# Side-chain variants of an antibody Fv modelled against Elongin-B

The starting design was an antibody Fv modelled against Elongin-B from Muroidea. Its heavy-chain loops lay mainly along a target strand, and its light-chain loops mainly against a neighbouring helix. All structures and binding outcomes described here were computed, and none was measured.

Target sequence: LQASALSVYLMIRRHKTTIFVEAQESSTVLELKLMVEGLLQRPPEQQRLYKNDQLLEDGKTLGECGFTRHTALPHAPATVGLAFGKDAAFEALCIEP

Starting design: VH: QVQLQESGPGLVKPSETLSLTCTVSGFSIDQYIWHWVRQAPGKGLEWLGVIQPEDDTNYNTPFTSRLTISVDTSKNQFSLKLSSVTAADTAVYYCARIYASLFDHWGQGTLVTVSS VL: EIVLTQSPDFQSVTPKEKVTITCRASQSIYNFLHWYQQKPDQSPKLLIKHASELVSGIPSRFSGSGSGTDFTLTINSLEAEDAATYYCQQSRKNPFTFGQGTKLEIK

Co-folded model of the target and the binder:
């Protein structure tokens, strides 16, 4: 039995950058960070992901964070904020229009 | 409608620099991650490199000394320069967009022949 | 860098038969493996994403399976239009890499 794909469509945004990703409600935040690592070459420990201003925890699913197939649509993807860090210092979250 | 179009000279002499431009329509170039991929005649696909936002680049190891990828946001274009070319650089060159971790849009490709 | 090795390099097949193409990664790439079809003189076309997810508009005779290091593309009832070269591609880490390709021809 294959569970129905509960795809969520996200804009991951940092500074002037927007990358679009497709994931599932059941994907964890860590799994999303792994996808970002493939795209932006920053490992998960150097990433912070946000919904609005709230830092997302690696072990939570995207659905638990409030990203659902009803709120993160192909034509209206939900925004995930991204901040990078290195050497124990993270930049502030900043998304330019 | 999203379109990518490669342009540049179809013939380049050995030891010179191959220069190509990808013109993007339908999207703002600074919103996505852009790659160059090539394919020698009768051969497989070879990833050349990527330019990330804020001018971060990553090149495939064999090309690190010869390859430059750059962006011109005012023209909505990104470019490839490959120096010191040889006949081995003869290939169809594609520009491509990454979306959802996938190469979802490719240019039509442009053949560049390296020959005297 | 992550090396993808496809098998076979070439296969001549009879229509209506099942075709299996494999891709092996040099290290785990989880499910970040994608399959493309390329017909002569055309750009590659995405068929399967994330190892097993069929892309919208791709015929259901195409399927993918696997995770980690071993992946398979299957065409269950080959049609003449499926004559093409097939590539796997990983998106786990830059540099993104492709398998060397598998060329399918119709007998």
């Amino acid at each position: 039995l294959q569970a129905s794909a509960l795809s969520v469509y996200l804009m991951i945004r940092r500074h002037k950058t927007t990358i679009f990703v497709e994931a599932q409600e059941s994907s964890t935040v860590l799994e999303l960070k792994l996808m970002v690592e493939g795209l932006l070459q920053r490992p998960p420990e150097q990433q912070r992901l946000y919904k609005n201003d709230q830092l997302l925890e690696d072990g939570k699913t995207l659905g638990e964070c409030g990203f659902t197939r009803h709120t993160a649509l192909p034509h209206a993807p939900a925004t995930v904020g991204l901040a990078f860090g290195k050497d124990a210092a993270f930049e502030a979250l900043c998304i330019e229009p | 409608q999203v379109q990518l179009q490669e342009s540049g000279p179809g013939l380049v002499k050995p030891s010179e620099t191959l220069s190509l431009t990808c013109t993007v329509s339908g999207f703002s170039i600074d919103q996505y991650i852009w790659h160059w991929v090539r394919q020698a005649p009768g051969k497989g696909l070879e990833w050349l490199g990527v330019i990330q936002p804020e001018d971060d680049t990553n090149y495939n190891t064999p090309f690190t000394s010869r390859l430059t990828i750059s962006v011109d946001t005012s023209k909505n274009q990104f470019s490839l320069k490959l120096s010191s070319v040889t006949a081995a650089d003869t290939a169809v060159y594609y520009c491509a967009r990454i979306y959802a971790s996938l190469f979802d849009h490719w240019g039509q490709g442009t053949l560049v022949t390296v020959s005297s | 860098e992550i090396v993808l090795t496809q098998s076979p390099d070439f296969q001549s097949v009879t229509p209506k038969e099942k075709v299996t193409i494999t891709c092996r990664a040099s290290q785990s790439i989880y499910n970040f493996l994608h399959w493309y079809q390329q017909k002569p003189d055309q750009s590659p076309k995405l068929l399967i994403k994330h190892a097993s997810e069929l892309v919208s508009g791709i015929p259901s005779r195409f399927s993918g399976s696997g995770s980690g290091t071993d992946f398979t593309l299957t065409i269950n009832s080959l049609e003449a239009e499926d004559a093409a070269t097939y590539y796997c591609q990983q998106s786990r880490k830059n540099p993104f890499t492709f398998g060397q390709g598998t060329k399918l021809e119709i007998k």

Residues were numbered sequentially along each chain, without an antibody numbering scheme. Heavy-chain Tyr32 and Tyr99 rested on target Phe20, whose backbone was hydrogen-bonded to that of heavy-chain Ala100. On the helix, light-chain Phe32 covered target Leu34 and Met35, and light-chain Phe96 met target Gly38. Light-chain Lys49 and Arg92 formed salt bridges with target Glu22 and Glu37, respectively. Each variant was compared with the parent sequence, meaning the best design up to that point.

Variant 1. Light-chain His50→Phe left the ranking about the same. In CDR-L2, the histidine had only grazed target Glu22 and Met35, whereas phenylalanine settled against Met35. Heavy-chain Glu54 also gained a hydrogen bond to the backbone of target Lys16. These additions brought no evident benefit, and the change was not kept.

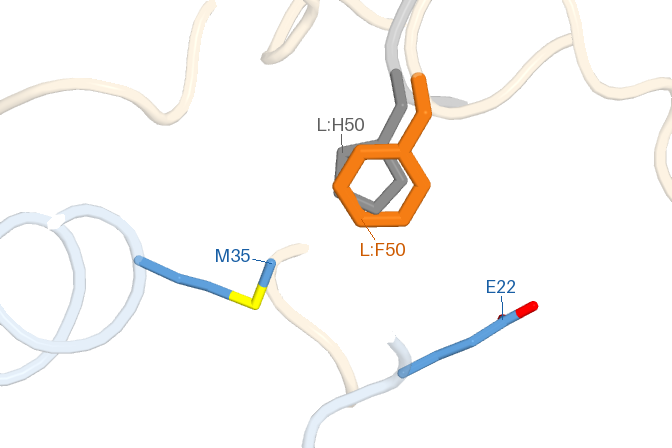
Light-chain His50→Phe beside target Glu22 and Met35, with the old side chain in gray, the new one in orange and target residues in blue. The close-ups each come from a single predicted structure, whose polar contacts are dashed; some don't hold up in repeat predictions, and the text doesn't count them.

Variant 2. Light-chain Phe96→Ile was predicted to destabilize the complex. The CDR-L3 ring had lain on target Gly38, and the variant could not be placed reliably. Glycine leaves the helix backbone exposed, and a flat ring probably covered it better than a branched side chain could.

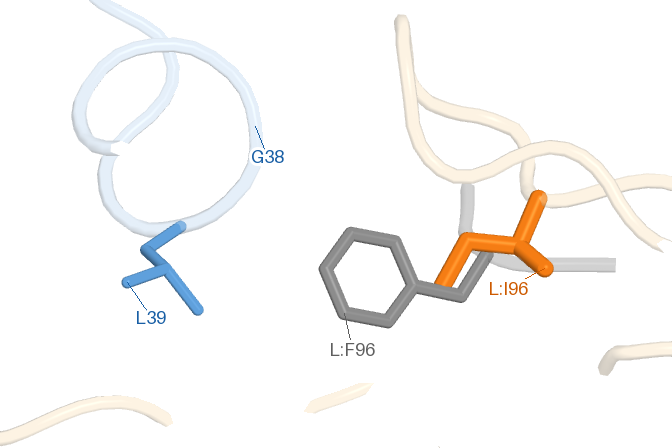
Light-chain Phe96→Ile with target Gly38 and Leu39.

Variant 3. Heavy-chain Gln52→Gly was predicted to be tolerated, without advantage. Glutamine in CDR-H2 had leaned on target Leu40, while glycine made no consistent contact, suggesting that this packing contributed little.

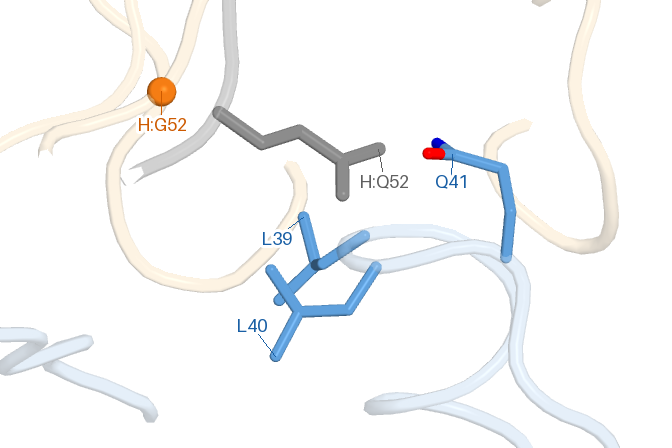
Heavy-chain Gln52→Gly near target Leu39, Leu40 and Gln41.

Variant 4. Heavy-chain Ile33→Leu together with light-chain Phe96→Leu ranked far lower. The CDR-H1 isoleucine had contacted target Ile19 and Leu39, and the phenylalanine target Gly38. No dependable arrangement emerged for the variant. Losing the ring may have mattered, as in variant 2, but the two changes could not be separated.

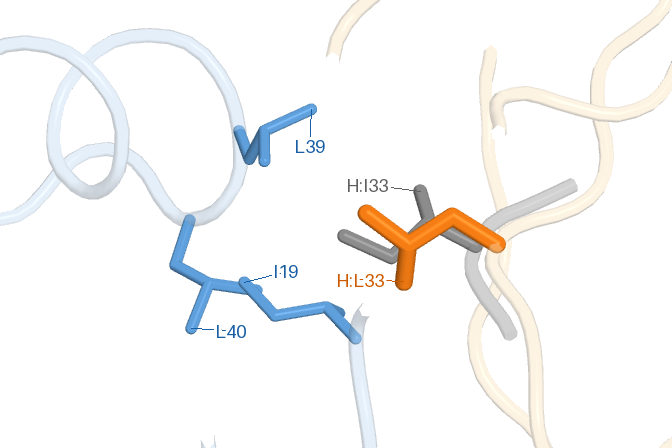
Heavy-chain Ile33→Leu with target Ile19, Leu39 and Leu40.

Variant 5. With light-chain Phe32→Asn, the modelled interaction became much weaker. This CDR-L1 phenylalanine had covered target Leu34 and Met35. The variant's placement was uncertain, but a small polar amide was presumably a poor partner for that hydrophobic patch.

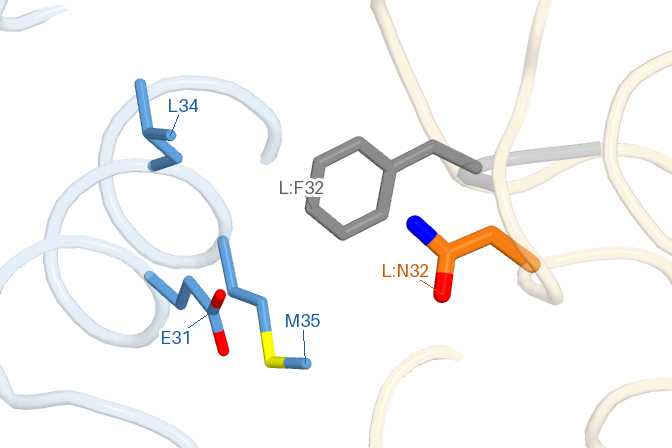
Light-chain Phe32→Asn beside target Glu31, Leu34 and Met35.

Variant 6. Light-chain Asn94→Thr ranked level with the parent sequence. Both CDR-L3 residues lay against target Gln41 and hydrogen-bonded to it, so a hydroxyl apparently served as well as an amide.

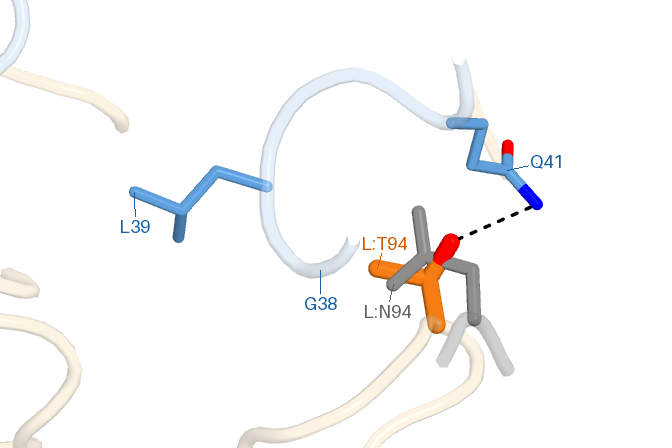
Light-chain Asn94→Thr near target Gly38, Leu39 and Gln41.

Variant 7. The design carrying light-chain Arg92→Lys was predicted to bind worse. Arginine in CDR-L3 had formed a salt bridge with target Glu37, and the lysine variant gave no trustworthy pose. Since the charge was conserved, arginine's reach or its broad hydrogen-bonding group may have mattered.

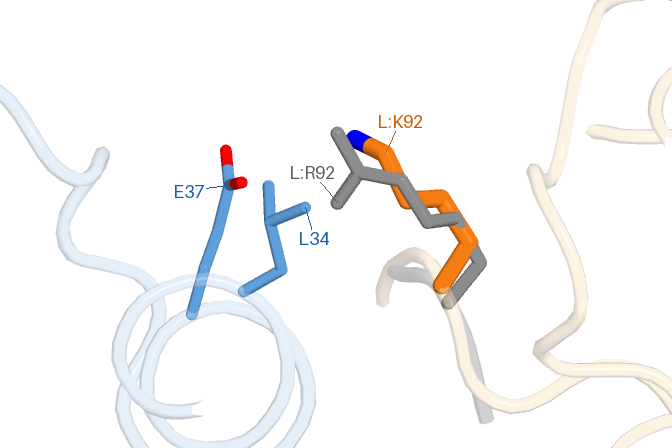
Light-chain Arg92→Lys with target Leu34 and Glu37.

Variant 8. Heavy-chain Tyr99→Phe left the modelled interaction essentially unchanged. Either CDR-H3 ring rested on target Phe20, suggesting that the hydroxyl was dispensable. The hydrogen bond from light-chain Asn94 to target Gln41 disappeared without evident cost.

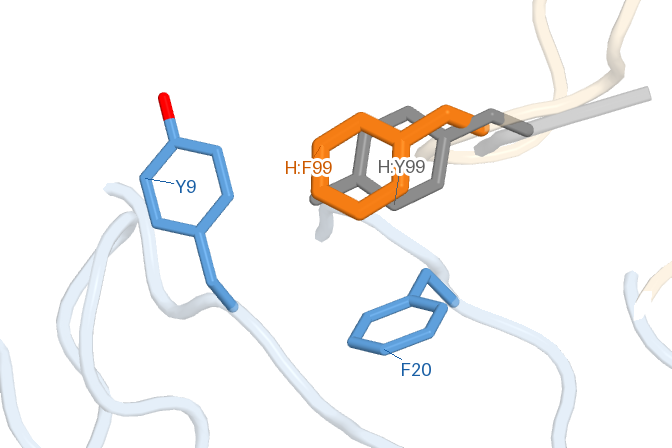
Heavy-chain Tyr99→Phe beside target Tyr9 and Phe20.

Variant 9. Heavy-chain Ser101→Tyr was predicted to be severely damaging. The CDR-H3 serine had only brushed target Met35 and Leu39. A bulky ring may not have fitted there, although the variant's structure was too uncertain to confirm this.

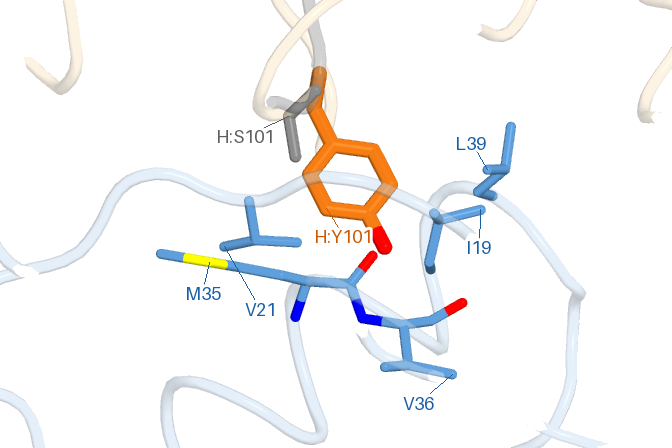
Heavy-chain Ser101→Tyr among target Ile19, Val21, Met35, Val36 and Leu39.

Variant 10. Heavy-chain Glu54→Ser made no appreciable difference to the ranking. Glutamate in CDR-H2 had skimmed target Arg14 and His15, and serine's contact with target Thr17 was equally marginal. The starting design was still the parent sequence.

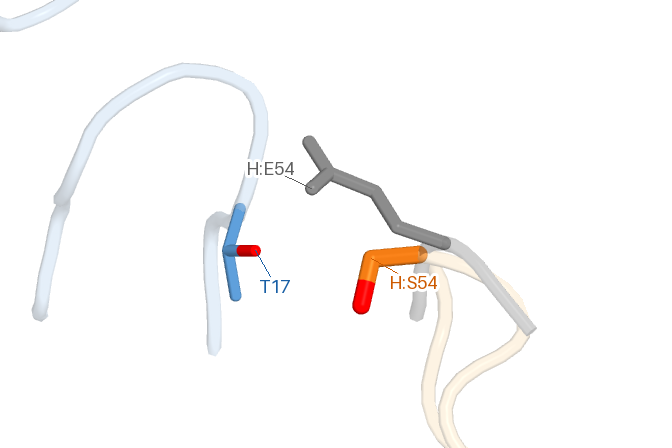
Heavy-chain Glu54→Ser near target Thr17, with the old binder superimposed on the new pose.

Variant 11. Heavy-chain Ala100→Ser was predicted to stabilize the complex greatly. This CDR-H3 position kept its backbone hydrogen bond with target Phe20 and its packing on Val21, while simple contact with target Glu22 gave way to a hydrogen bond to that residue's backbone. The hydroxyl probably secured the loop to the strand while adding little bulk. This variant became the parent sequence.

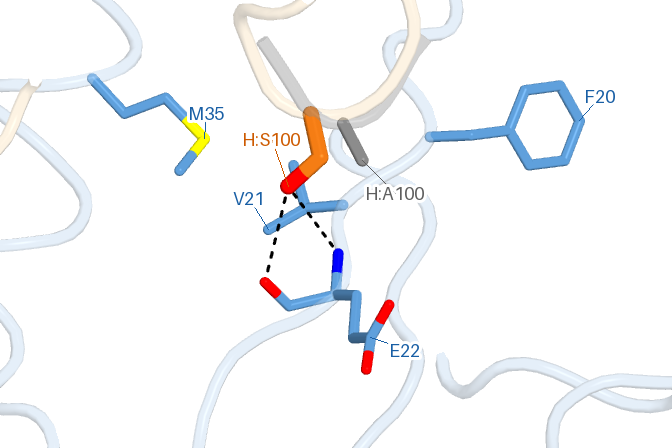
Heavy-chain Ala100→Ser with target Phe20, Val21, Glu22 and Met35.

Variant 12. Heavy-chain Ile33→Phe ranked higher. In the parent sequence, isoleucine had contacted only target Ile19, whereas phenylalanine reached Thr17 and Leu40 as well. The larger side chain plausibly spanned the hydrophobic surface between strand and helix more fully. The change was carried forward.

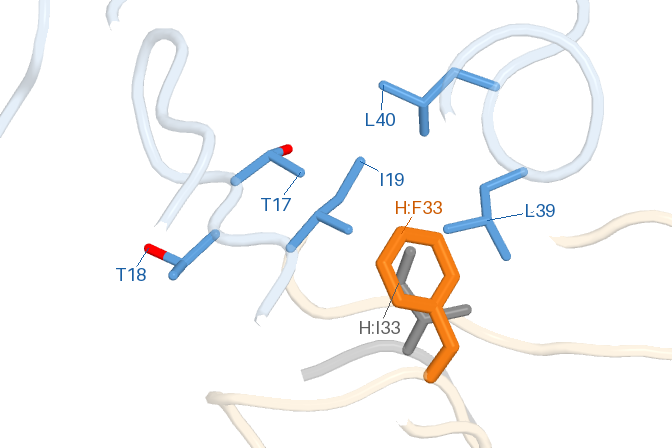
Heavy-chain Ile33→Phe among target Thr17, Ile19, Leu39 and Leu40.

Variant 13. With heavy-chain Leu102→Tyr and light-chain Glu53→Arg, the modelled interaction became stronger. The CDR-H3 leucine had lacked a consistent contact, but tyrosine hydrogen-bonded to target Glu22. In CDR-L2, arginine lay against target Gln24, which glutamate had scarcely reached, and heavy-chain Pro53 gained contact with target Thr17. Both the new hydrogen bond and the charge reversal near an acidic surface could have helped, but neither change was tested alone. Both entered the parent sequence.

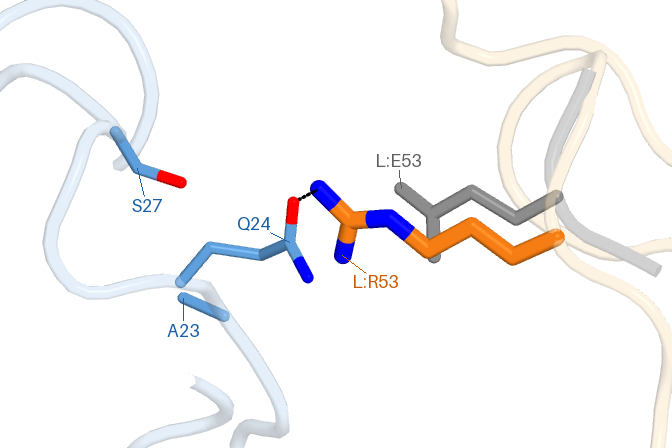
Light-chain Glu53→Arg beside target Ala23, Gln24 and Ser27.

Variant 14. Combining heavy-chain Asn58→Asp and Ser101→Arg was predicted to destabilize the complex markedly. In CDR-H2, aspartate lost the hydrogen bond that asparagine had made to target Gln41. Arginine pressed against target Met35, Gly38 and Leu39, where serine had merely grazed Met35, and light-chain Phe96 lost its contacts with target Gly38 and Leu39. Crowding at position 101 would agree with variant 9, although the lost hydrogen bond may also have contributed.

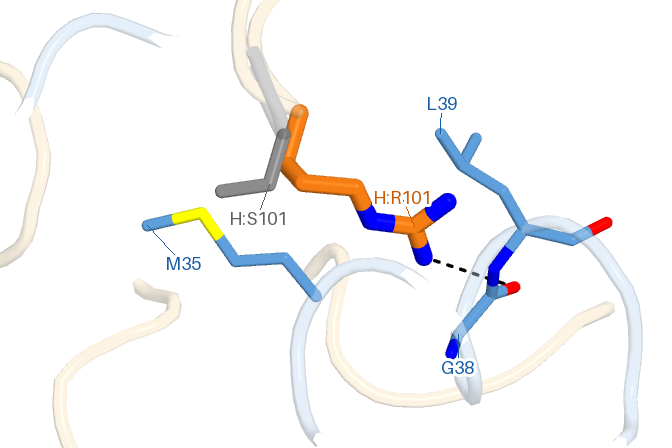
Heavy-chain Ser101→Arg with target Met35, Gly38 and Leu39.

Variant 15. Light-chain Tyr30→Arg was predicted to be neutral and was not kept. Arginine preserved the CDR-L1 contact with target Leu34 and added a salt bridge to target Glu31, while light-chain Lys93 came against target Glu37. The cost of removing water from the charges may have offset their attraction.

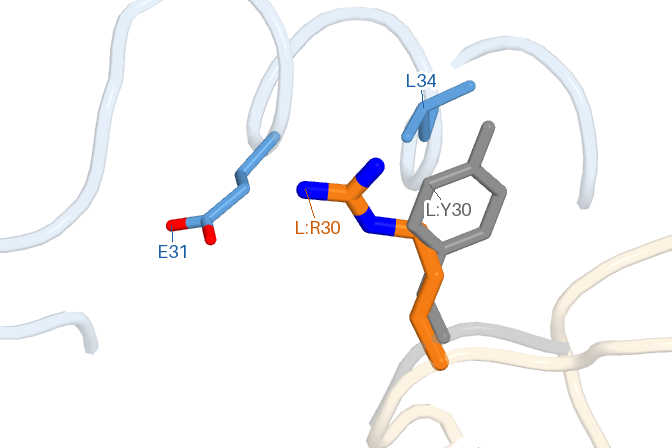
Light-chain Tyr30→Arg near target Glu31 and Leu34.

Variant 16. Heavy-chain Tyr99→Trp with light-chain Arg92→Leu ranked lower. Tryptophan extended the contact from target Phe20 to Tyr9 and Glu22, and heavy-chain Ser101 settled against target Met35. Leucine touched target Leu34 but gave up the salt bridge to Glu37. That loss may have outweighed the added packing, consistent with variant 7, but the effect of tryptophan alone was unknown.

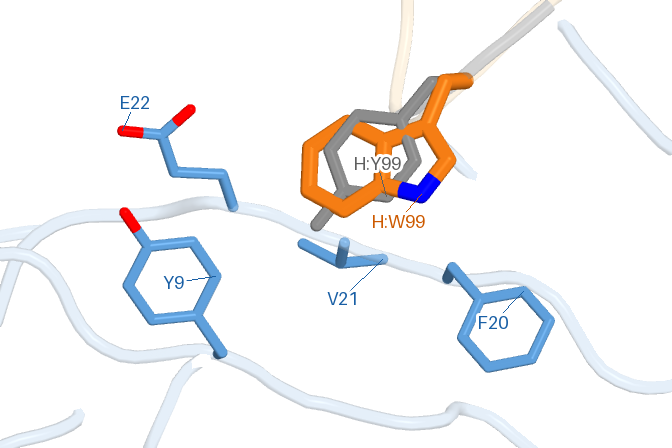
Heavy-chain Tyr99→Trp among target Tyr9, Phe20, Val21 and Glu22.

Variant 17. After heavy-chain Phe33→Met, the design was predicted to bind about as well as the parent sequence. Methionine kept the contacts with target Ile19 and Leu40 and added Leu39. Heavy-chain Ile98 and Tyr99 gained contacts with target Leu39 and Val21, respectively, while heavy-chain Pro53 left target Thr17. Hydrophobic reach thus seemed more important here than aromaticity. Phenylalanine was retained.

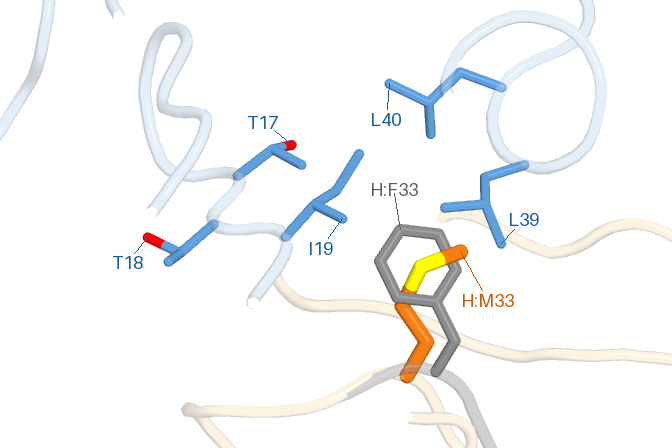
Heavy-chain Phe33→Met with target Thr17, Ile19, Leu39 and Leu40.

The best design overall was variant 13, carrying heavy-chain Ile33→Phe, Ala100→Ser and Leu102→Tyr and light-chain Glu53→Arg. It ranked far higher than the starting design, and its interface was predicted with confidence.

Final design: VH: QVQLQESGPGLVKPSETLSLTCTVSGFSIDQYFWHWVRQAPGKGLEWLGVIQPEDDTNYNTPFTSRLTISVDTSKNQFSLKLSSVTAADTAVYYCARIYSSYFDHWGQGTLVTVSS VL: EIVLTQSPDFQSVTPKEKVTITCRASQSIYNFLHWYQQKPDQSPKLLIKHASRLVSGIPSRFSGSGSGTDFTLTINSLEAEDAATYYCQQSRKNPFTFGQGTKLEIK

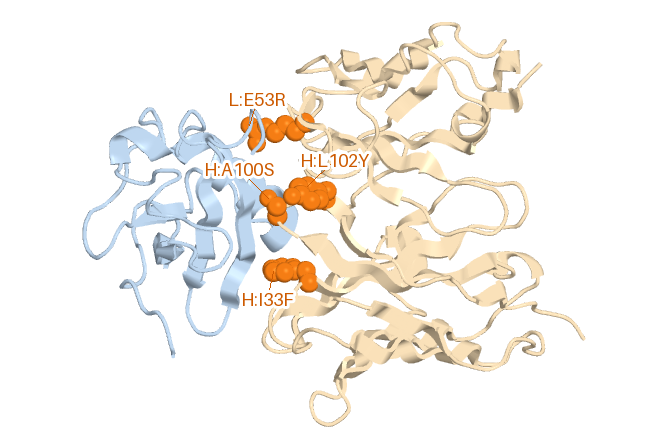
The whole final complex, with the target in pale blue, the binder in pale orange and side chains that differ from the start as orange spheres.

Along the target strand, the predictions favored a small hydrogen-bonding residue, serine, at heavy-chain 100, engaging the backbone of target Phe20 and Glu22. Heavy-chain 33 did best with a hydrophobic side chain reaching both target Ile19 and Leu40, either phenylalanine or methionine. Tyrosine or phenylalanine served at heavy-chain 99 against target Phe20. Heavy-chain Tyr102 and light-chain Arg53 were favored as a pair beside target Glu22 and Gln24.

Along the helix, the predictions favored aromatic rings at light-chain 32 and 96, covering target Leu34, Met35, Gly38 and Leu39, and arginine at light-chain 92 opposite target Glu37. Extra contacts from light-chain 30 or 50 offered no predicted gain. The changes to avoid, by these models, were a small polar residue at light-chain 32, a branched aliphatic residue at light-chain 96, replacement of light-chain Arg92 even by lysine, and a bulky side chain at heavy-chain 101.